The starting design is a 126-residue nanobody modelled against a cupin domain-containing protein from Deinococcus.

Target sequence: MSIKTELSPVHLLELAAQASELPWQHVASHGADHRVRLSVTHGAGVWHHHPNTSETFVVLEGTLHLEFEAGPAVTLKAGDLLCVPQGVVHRSRSEERCVSLSVETLAPEVVLEPHLETHLEDNI

Starting nanobody sequence: EVQLQASGGGLVQAGGSLRLSCAASGRTSDIAVIAWFRQAPGKEREFVTAIGWYFQETSYTDSVKGRFTISRDNAKNTVYLEMNSLKPEDTAVYYCATSRRYSILGARQPERYEYWGQGTQVTVSS

The predicted pose of the binder on its target:
Amino acid sequence: MSIKTELSPVHLLELAAQASELPWQHVASHGADHRVRLSVTHGAGVWHHHPNTSETFVVLEGTLHLEFEAGPAVTLKAGDLLCVPQGVVHRSRSEERCVSLSVETLAPEVVLEPHLETHLEDNI
Amino acid sequence: EVQLQASGGGLVQAGGSLRLSCAASGRTSDIAVIAWFRQAPGKEREFVTAIGWYFQETSYTDSVKGRFTISRDNAKNTVYLEMNSLKPEDTAVYYCATSRRYSILGARQPERYEYWGQGTQVTVSS
């Protein structure tokens, strides 16, 4: 008797359409040594890095700007991919709704870099 | 520094429900994770649940899965713990804690947490 395997696709864009509050994220898949995280964003994320993983961004809808502590920003359109290496301080930004994937290790660590954030105080 | 205020504890009968709150103030830009730990008399502080602040990824200790739910309200800088189907073994002082570092696996280690709120007592009678 053969082993019965049922594999079902994850319908990423249908799942992303269910996001009711942004930013929104969901781990869409687990591999043996990685996971795929789906994100729906609008606006700026926080400055951070991952000491234990690279993070590969894949844009599915919209435009994502990746900003770096050191080096020029990179713009990703739907269909584009960029690997952010382990330890690289970055944040994401999108002017409109953006749907993206992050491919990363199974248990990524996030370390915030609050000294890079512009606090909410107004400068006049 | 971050200040955490835990509240919502009390006395309930087994099978009852409680909602705990952990309100954060101060330098809240340093919050990557909020976790709940509990300590019963004569026992060490143990992990209950955690939520990533920005990514809202959750983790639960096995004994509370399906009964407890952690959630977050960004507008109020507050994390909630809904505790349902309470059992006498859930009796403990519940503490919330935070760290600038977050990892789903590391979230269970109390030594990873930089600031702790004062506890709130939960007592579940038979």

Residues are numbered sequentially along each chain, without an antibody numbering scheme, and substitutions always refer to the binder. All structures and outcomes here are computed predictions, and none has been checked by experiment.

The binder's CDR3 lies along a target loop running from Ala107 to Leu112. Binder Arg100 and Tyr102 form backbone hydrogen bonds with target Leu112 and Val110, while binder Arg101 and Arg112 form salt bridges with target Glu109. From CDR1, Ala32 rests against target Leu112. In CDR2, Tyr54 covers target Val46 and Leu112, Phe55 meets target Gln25 and Val110, and Glu57 pairs with target Arg35.

Does S103N reduce the binder's predicted affinity for the target?

Prediction: No, affinity seems to increase. In CDR3, Ser103 simply rests against target Glu109. Asparagine keeps that contact and adds a hydrogen bond to the backbone of target Ala107, probably because its amide reaches farther than a hydroxyl. Binder Phe55 also gains contact with target Arg37. S103N is carried forward.

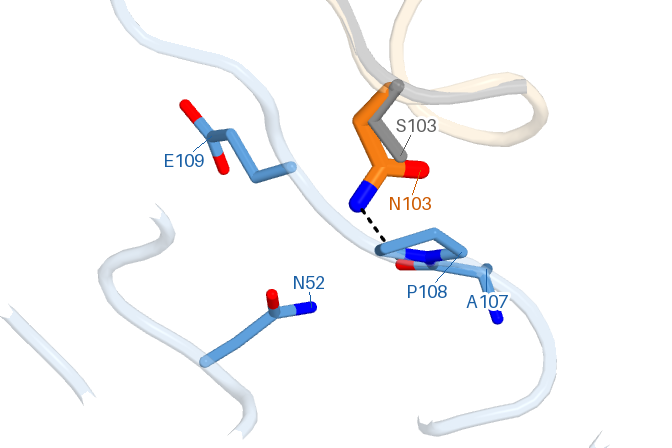
S103N near target Asn52 and Ala107 to Glu109, with the old side chain gray, the new one orange and target residues blue. Each close-up shows one of several predicted models, with close polar atoms joined by dashes; only those that persist from model to model count as bonds in the text.

What's the verdict on L105Y?

Prediction: Unfavourable, with weaker binding expected. Leucine and tyrosine both lie against target Ala107 at this CDR3 position. The larger ring finds no new partner, but the contacts do not explain the loss. Leu105 stays.

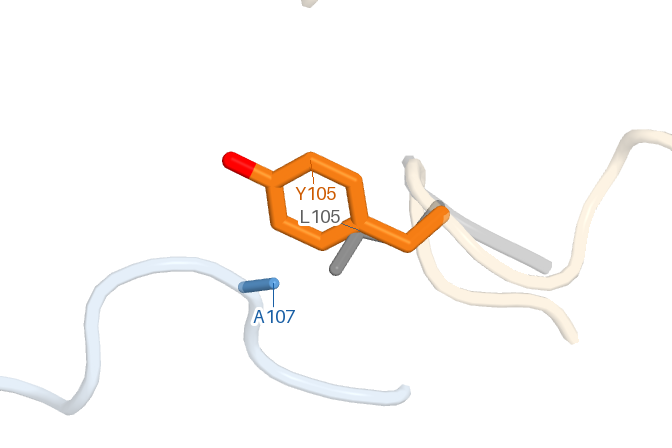
L105Y beside target Ala107.

Is the N103E+L105M variant an improvement or a regression over the best design so far?

Prediction: A large regression in modelled binding, and the binder can no longer be placed reliably. Asn103 donates a likely useful hydrogen bond, whereas glutamate would bring negative charge beside target Glu109. Repulsion is plausible, though the effect of methionine replacing leucine beside target Ala107 cannot be separated out.

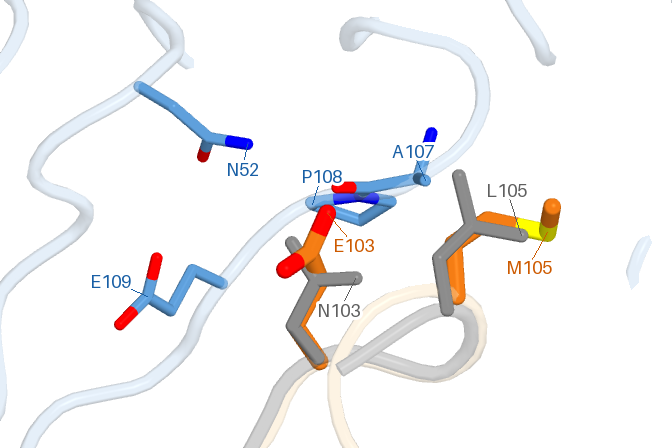
N103E+L105M with target Asn52, Ala107, Pro108 and Glu109.

Is the R101D variant likely to gain or lose affinity for the target?

Prediction: Likely to lose a great deal, with no dependable model of the complex. Arg101 pairs with target Glu109 and lies against target Val111. Aspartate is shorter and reverses the charge, presumably turning attraction into repulsion.

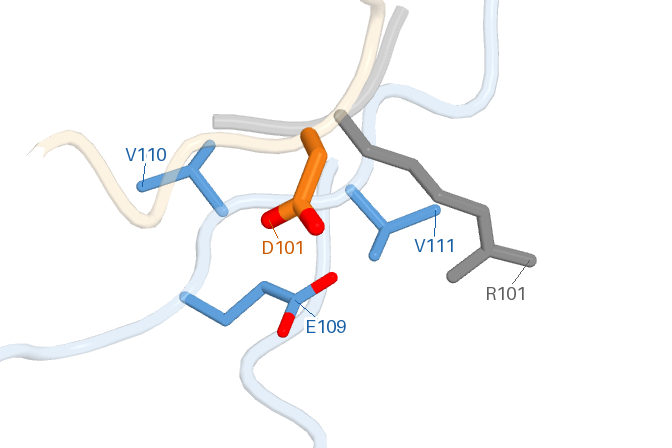
R101D laid onto the earlier design's pose, with target Glu109, Val110 and Val111.

What is the net effect on binding when the best design so far receives I31W+Y102I?

Prediction: A large net loss, and the binder's position becomes uncertain. Ile31 in CDR1 only grazes target Leu112, while Tyr102 bonds to target Val110 through its backbone. Added bulk at 31 or a branched side chain at 102 could disturb these loops, but neither can be singled out.

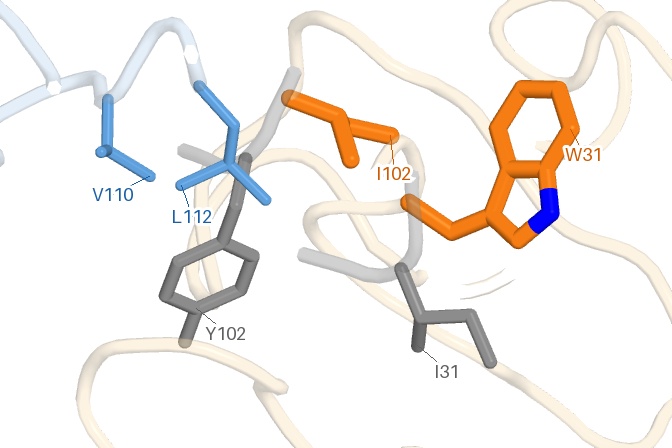
I31W+Y102I with target Val110 and Leu112.

Does I31F+Y102W reduce predicted binding to the target?

Prediction: Yes, it reduces it. Phe31 skims target Leu112 just as isoleucine does. Trp102 preserves the backbone bond to target Val110 and adds packing against it, so the contacts offer no clear cause. Both substitutions are dropped.

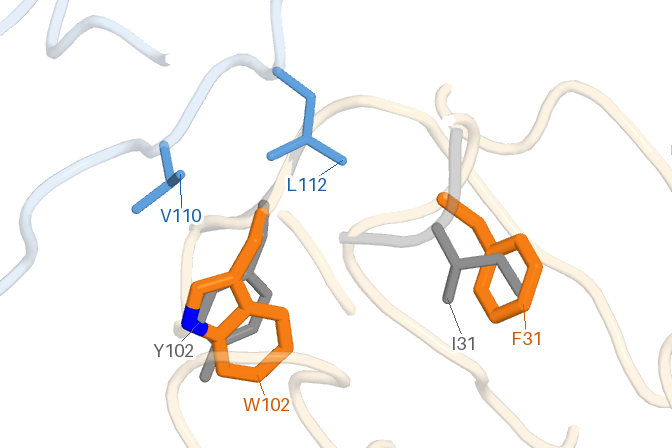
I31F+Y102W with target Val110 and Leu112.

Does E57A reduce the binder's predicted affinity for the target?

Prediction: Yes, affinity seems to fall sharply, and no trustworthy pose emerges. Glu57 forms a salt bridge with Arg35 on a target strand, which alanine cannot do. This suggests that an acidic partner for that arginine helps anchor CDR2.

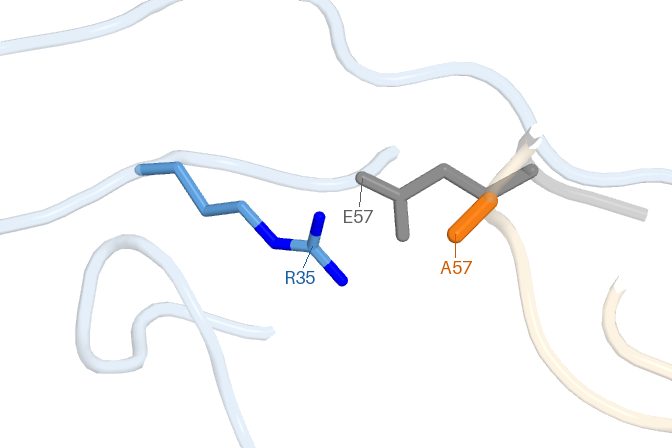
E57A beside target Arg35.

What's the verdict on Y54G+R101S?

Prediction: Strongly unfavourable, with much weaker binding expected. Glycine gives up the tyrosine's cover of target Val46 and Leu112, leaving only a faint touch on Val46. Ser101 still meets target Val111, but a hydrogen bond replaces the salt bridge to target Glu109. The binder shifts, its Tyr102 settling against target Val110 and its Arg100 leaving target Pro114. Either substitution could be costly.

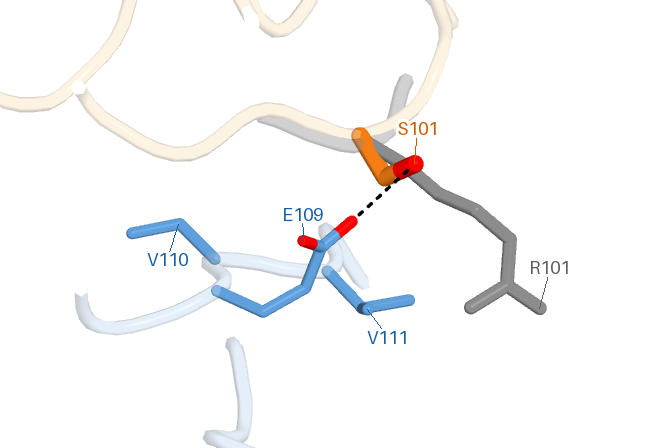
R101S with target Glu109, Val110 and Val111.

Is the D30A+G52N variant an improvement or a regression over the best design so far?

Prediction: An improvement in modelled binding. In CDR1, alanine keeps the aspartate's contact with target Pro114, while position 52 in CDR2 has no lasting target contact before or after. Binder Arg27 now meets Pro114, and binder Arg100 trades that proline for a further hydrogen bond to the backbone of target Leu112. Removing a charge beside a nonpolar ring may help, but the credit cannot be divided. Both substitutions are kept.

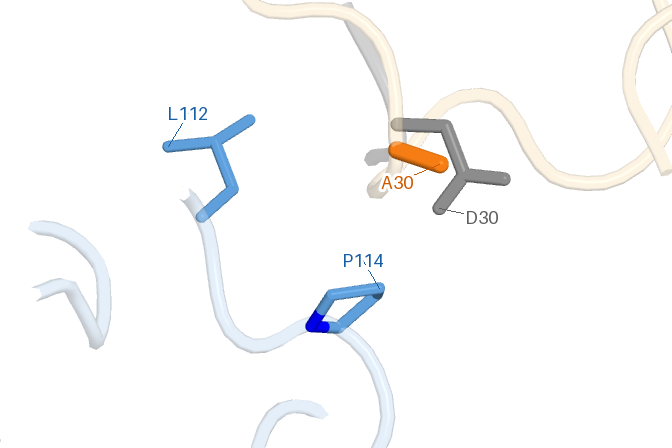
D30A with target Leu112 and Pro114.

Is the N103L variant likely to gain or lose affinity for the target?

Prediction: Likely to lose heavily. Leucine still touches target Glu109 but cannot hydrogen-bond to the backbone of target Ala107. The pose moves, separating binder Leu105 from Ala107 and binder Arg112 from Glu109, and new contacts from binder Phe55 and Ile104 evidently do not compensate. Asparagine's amide appears to matter more than its size.

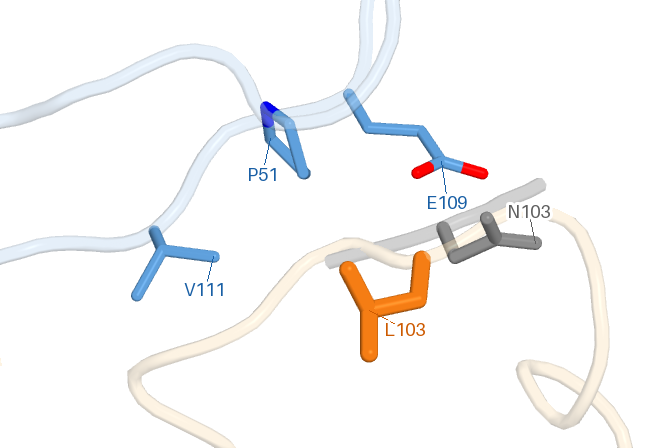
N103L with target Pro51, Glu109 and Val111, the old binder laid onto the new pose.

What is the net effect on binding when the best design so far receives F55E+L105N?

Prediction: A net gain in computed binding. Phe55, by now resting against target Pro23 and Gln25, gives way to a glutamate that forms salt bridges with target Arg35 and Arg37. Their attraction plausibly outweighs the like charge of nearby target Glu104. Asn105 only brushes target Ala107, where leucine sits more closely. The charge pairing is the likelier cause, though it is not isolated, and both substitutions go forward.

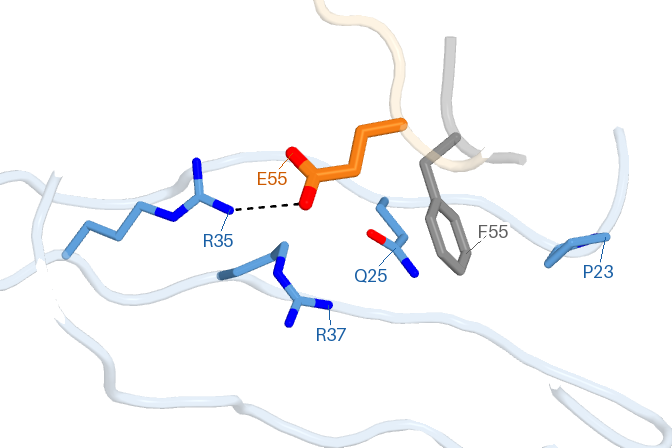
F55E with target Pro23, Gln25, Arg35 and Arg37.

Does R100V+I104P reduce predicted binding to the target?

Prediction: Yes, it reduces it. Val100 keeps the backbone pairing with target Leu112 and nestles against Leu112 and Pro114, but lacks arginine's additional hydrogen bond. Pro104 contacts target Ala107 through Glu109, where isoleucine only grazes Ala107. Elsewhere, binder Glu55 loses its salt bridges, while binder Glu57 pairs with target Arg35 and binder Asn74 bonds to target Glu21. The lost polar contacts may outweigh these gains.

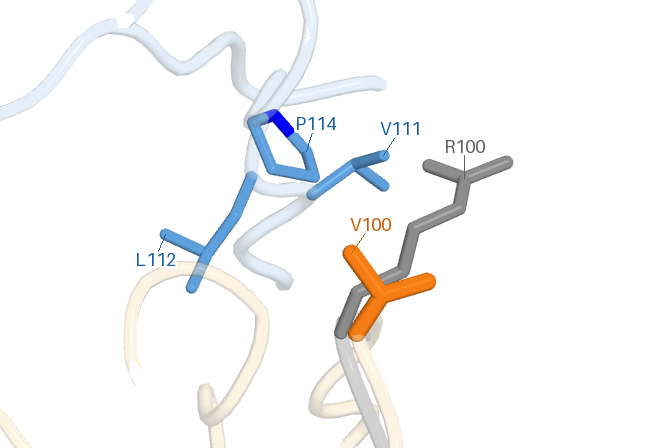
R100V with target Val111, Leu112 and Pro114.

Does S29A+Y54I reduce the binder's predicted affinity for the target?

Prediction: Yes, affinity seems to decrease. Ala29 in CDR1 retains serine's contacts with target Pro114 and Glu117. Ile54 reaches target Leu112 but misses Val46, so reduced hydrophobic cover is a reasonable suspect.

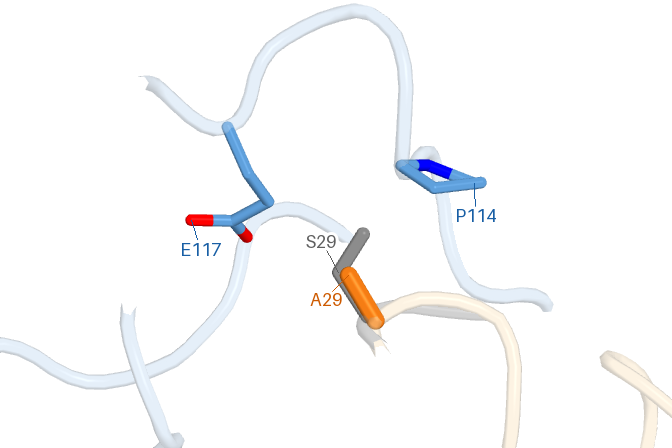
S29A with target Pro114 and Glu117.

What's the verdict on A32L+R101F?

Prediction: Very unfavourable, with far weaker binding expected. Leu32 extends alanine's contact with target Leu112 to Val110. Phe101 stays against target Val111 but cannot pair with Glu109, and binder Glu55 leaves the target's arginines for Gln25. Extra packing seems a poor exchange for these salt bridges.

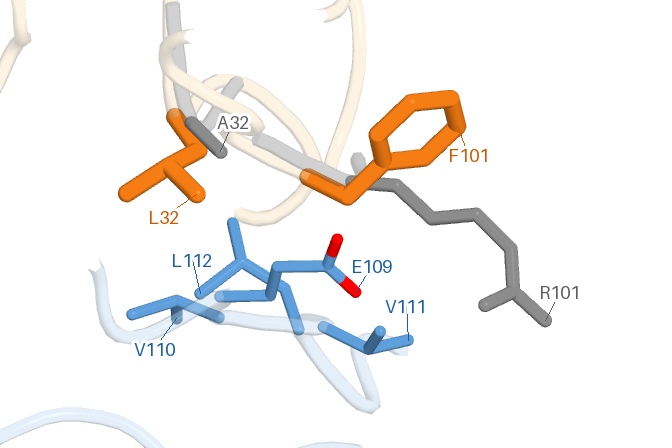
A32L+R101F with target Glu109, Val110, Val111 and Leu112.

Is the A32L+Y102F variant an improvement or a regression over the best design so far?

Prediction: A regression in modelled binding. Phe102 retains the backbone bond to target Val110, and Leu32 again touches target Val110 and Leu112. Binder Glu55 again loses its salt bridges. Since both A32L designs share this loss, added bulk at 32 may displace CDR2, though A32L is never tried alone.

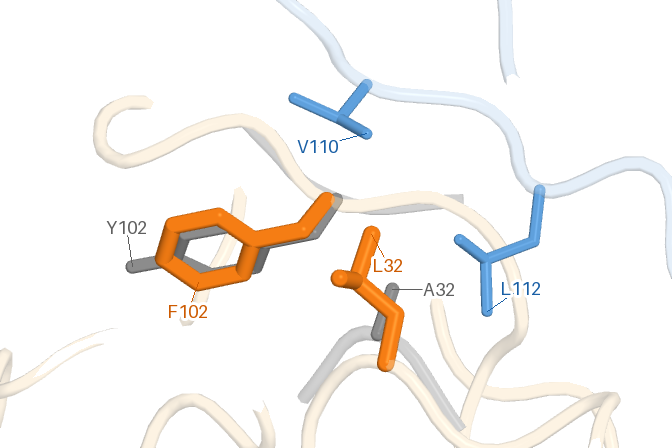
A32L+Y102F with target Val110 and Leu112.

Is the Y54M+Y102I variant likely to gain or lose affinity for the target?

Prediction: Likely to lose substantially. Met54 keeps tyrosine's contacts with target Val46 and Leu112 and adds His48 and Val110. Ile102 keeps its backbone bond and also presses against target Val110. The contacts do not account for the drop, which shows that a more extensive interface need not be a better one.

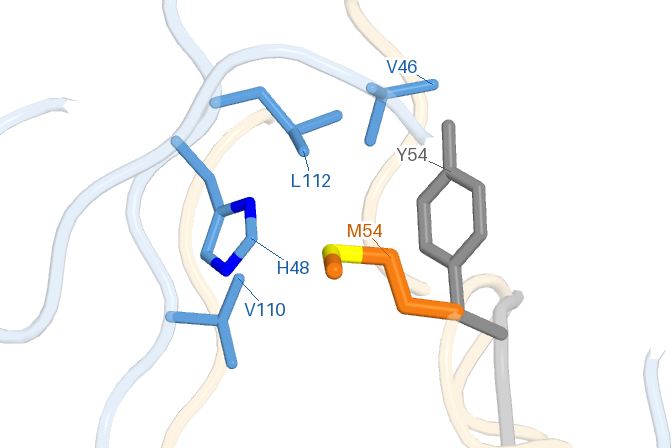
Y54M with target Val46, His48, Val110 and Leu112.

What is the net effect on binding when the best design so far receives S29N+Y54N?

Prediction: A net loss in computed binding. Asn29 keeps serine's contact with target Glu117 but loses Pro114. Asn54 leaves target Val46 and Leu112 and only skims Gln25. A small polar side chain probably suits that hydrophobic patch poorly, although either substitution may contribute.

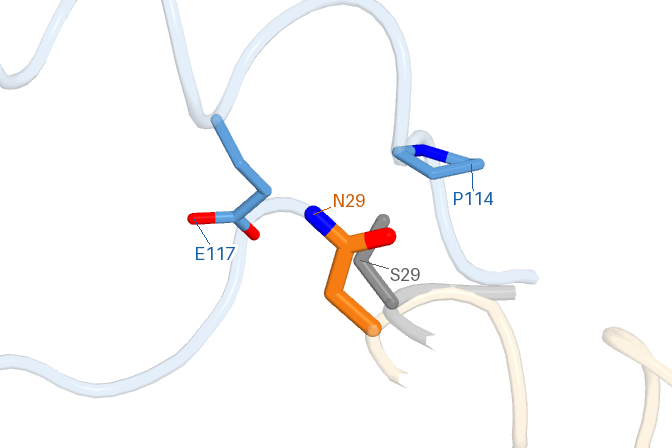
S29N with target Pro114 and Glu117.

Does Y102N reduce predicted binding to the target?

Prediction: Yes, it reduces it greatly, leaving the binding arrangement unresolved. Tyr102 bonds to target Val110 through backbone atoms that asparagine also has. The tyrosine side chain may therefore support the shape of CDR3, a role that target contacts would not reveal.

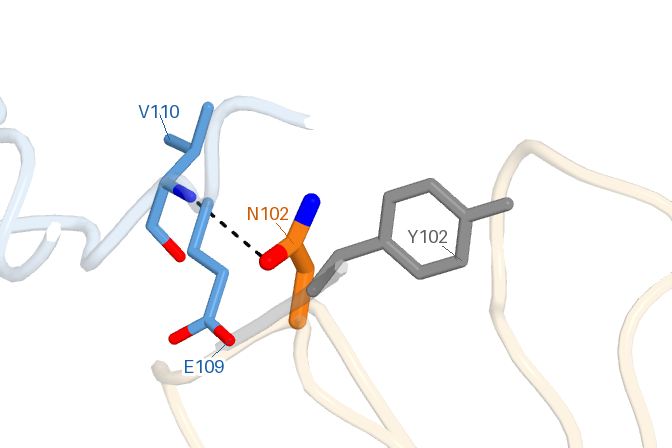
Y102N with target Glu109 and Val110.

The best design overall carries D30A+G52N+F55E+S103N+L105N. It is predicted to bind far better than the starting design, with a confidently modelled interface.

Final nanobody sequence: EVQLQASGGGLVQAGGSLRLSCAASGRTSAIAVIAWFRQAPGKEREFVTAINWYEQETSYTDSVKGRFTISRDNAKNTVYLEMNSLKPEDTAVYYCATSRRYNINGARQPERYEYWGQGTQVTVSS

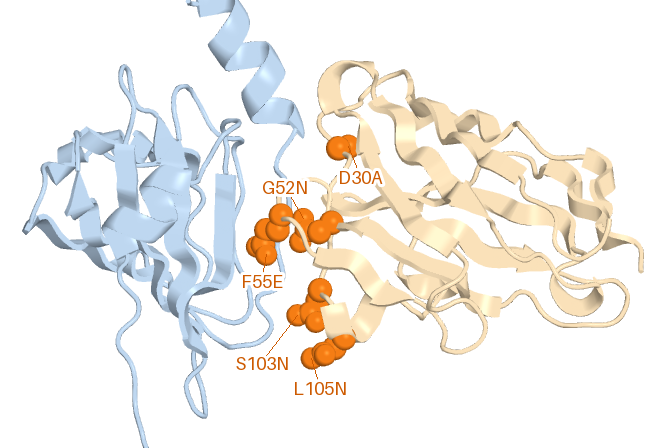
The final complex, with the target pale blue, the binder pale orange and side chains that differ from the start as orange spheres.

Against this target, the predictions favour a CDR3 that pairs with the backbone of the exposed loop through binder positions 100 and 102. They favour arginine at 101 opposite target Glu109, tyrosine at 102, and asparagine at 103 to hydrogen-bond with target Ala107. In CDR2, they favour an acidic partner for target Arg35 and Arg37, supplied finally by Glu55; Glu57 is important earlier and is retained. Tyr54 covers target Val46 and Leu112, and small CDR1 residues at 29, 30 and 32 fit against target Pro114 and Leu112, although the evidence for these positions comes from paired substitutions.

The predictions argue against acidic side chains near target Glu109, leucine at 103, tyrosine at 105, replacing either Tyr54 or Tyr102, and enlarging positions 31 or 32. Above all, they discourage trading salt bridges and hydrogen bonds for extra packing.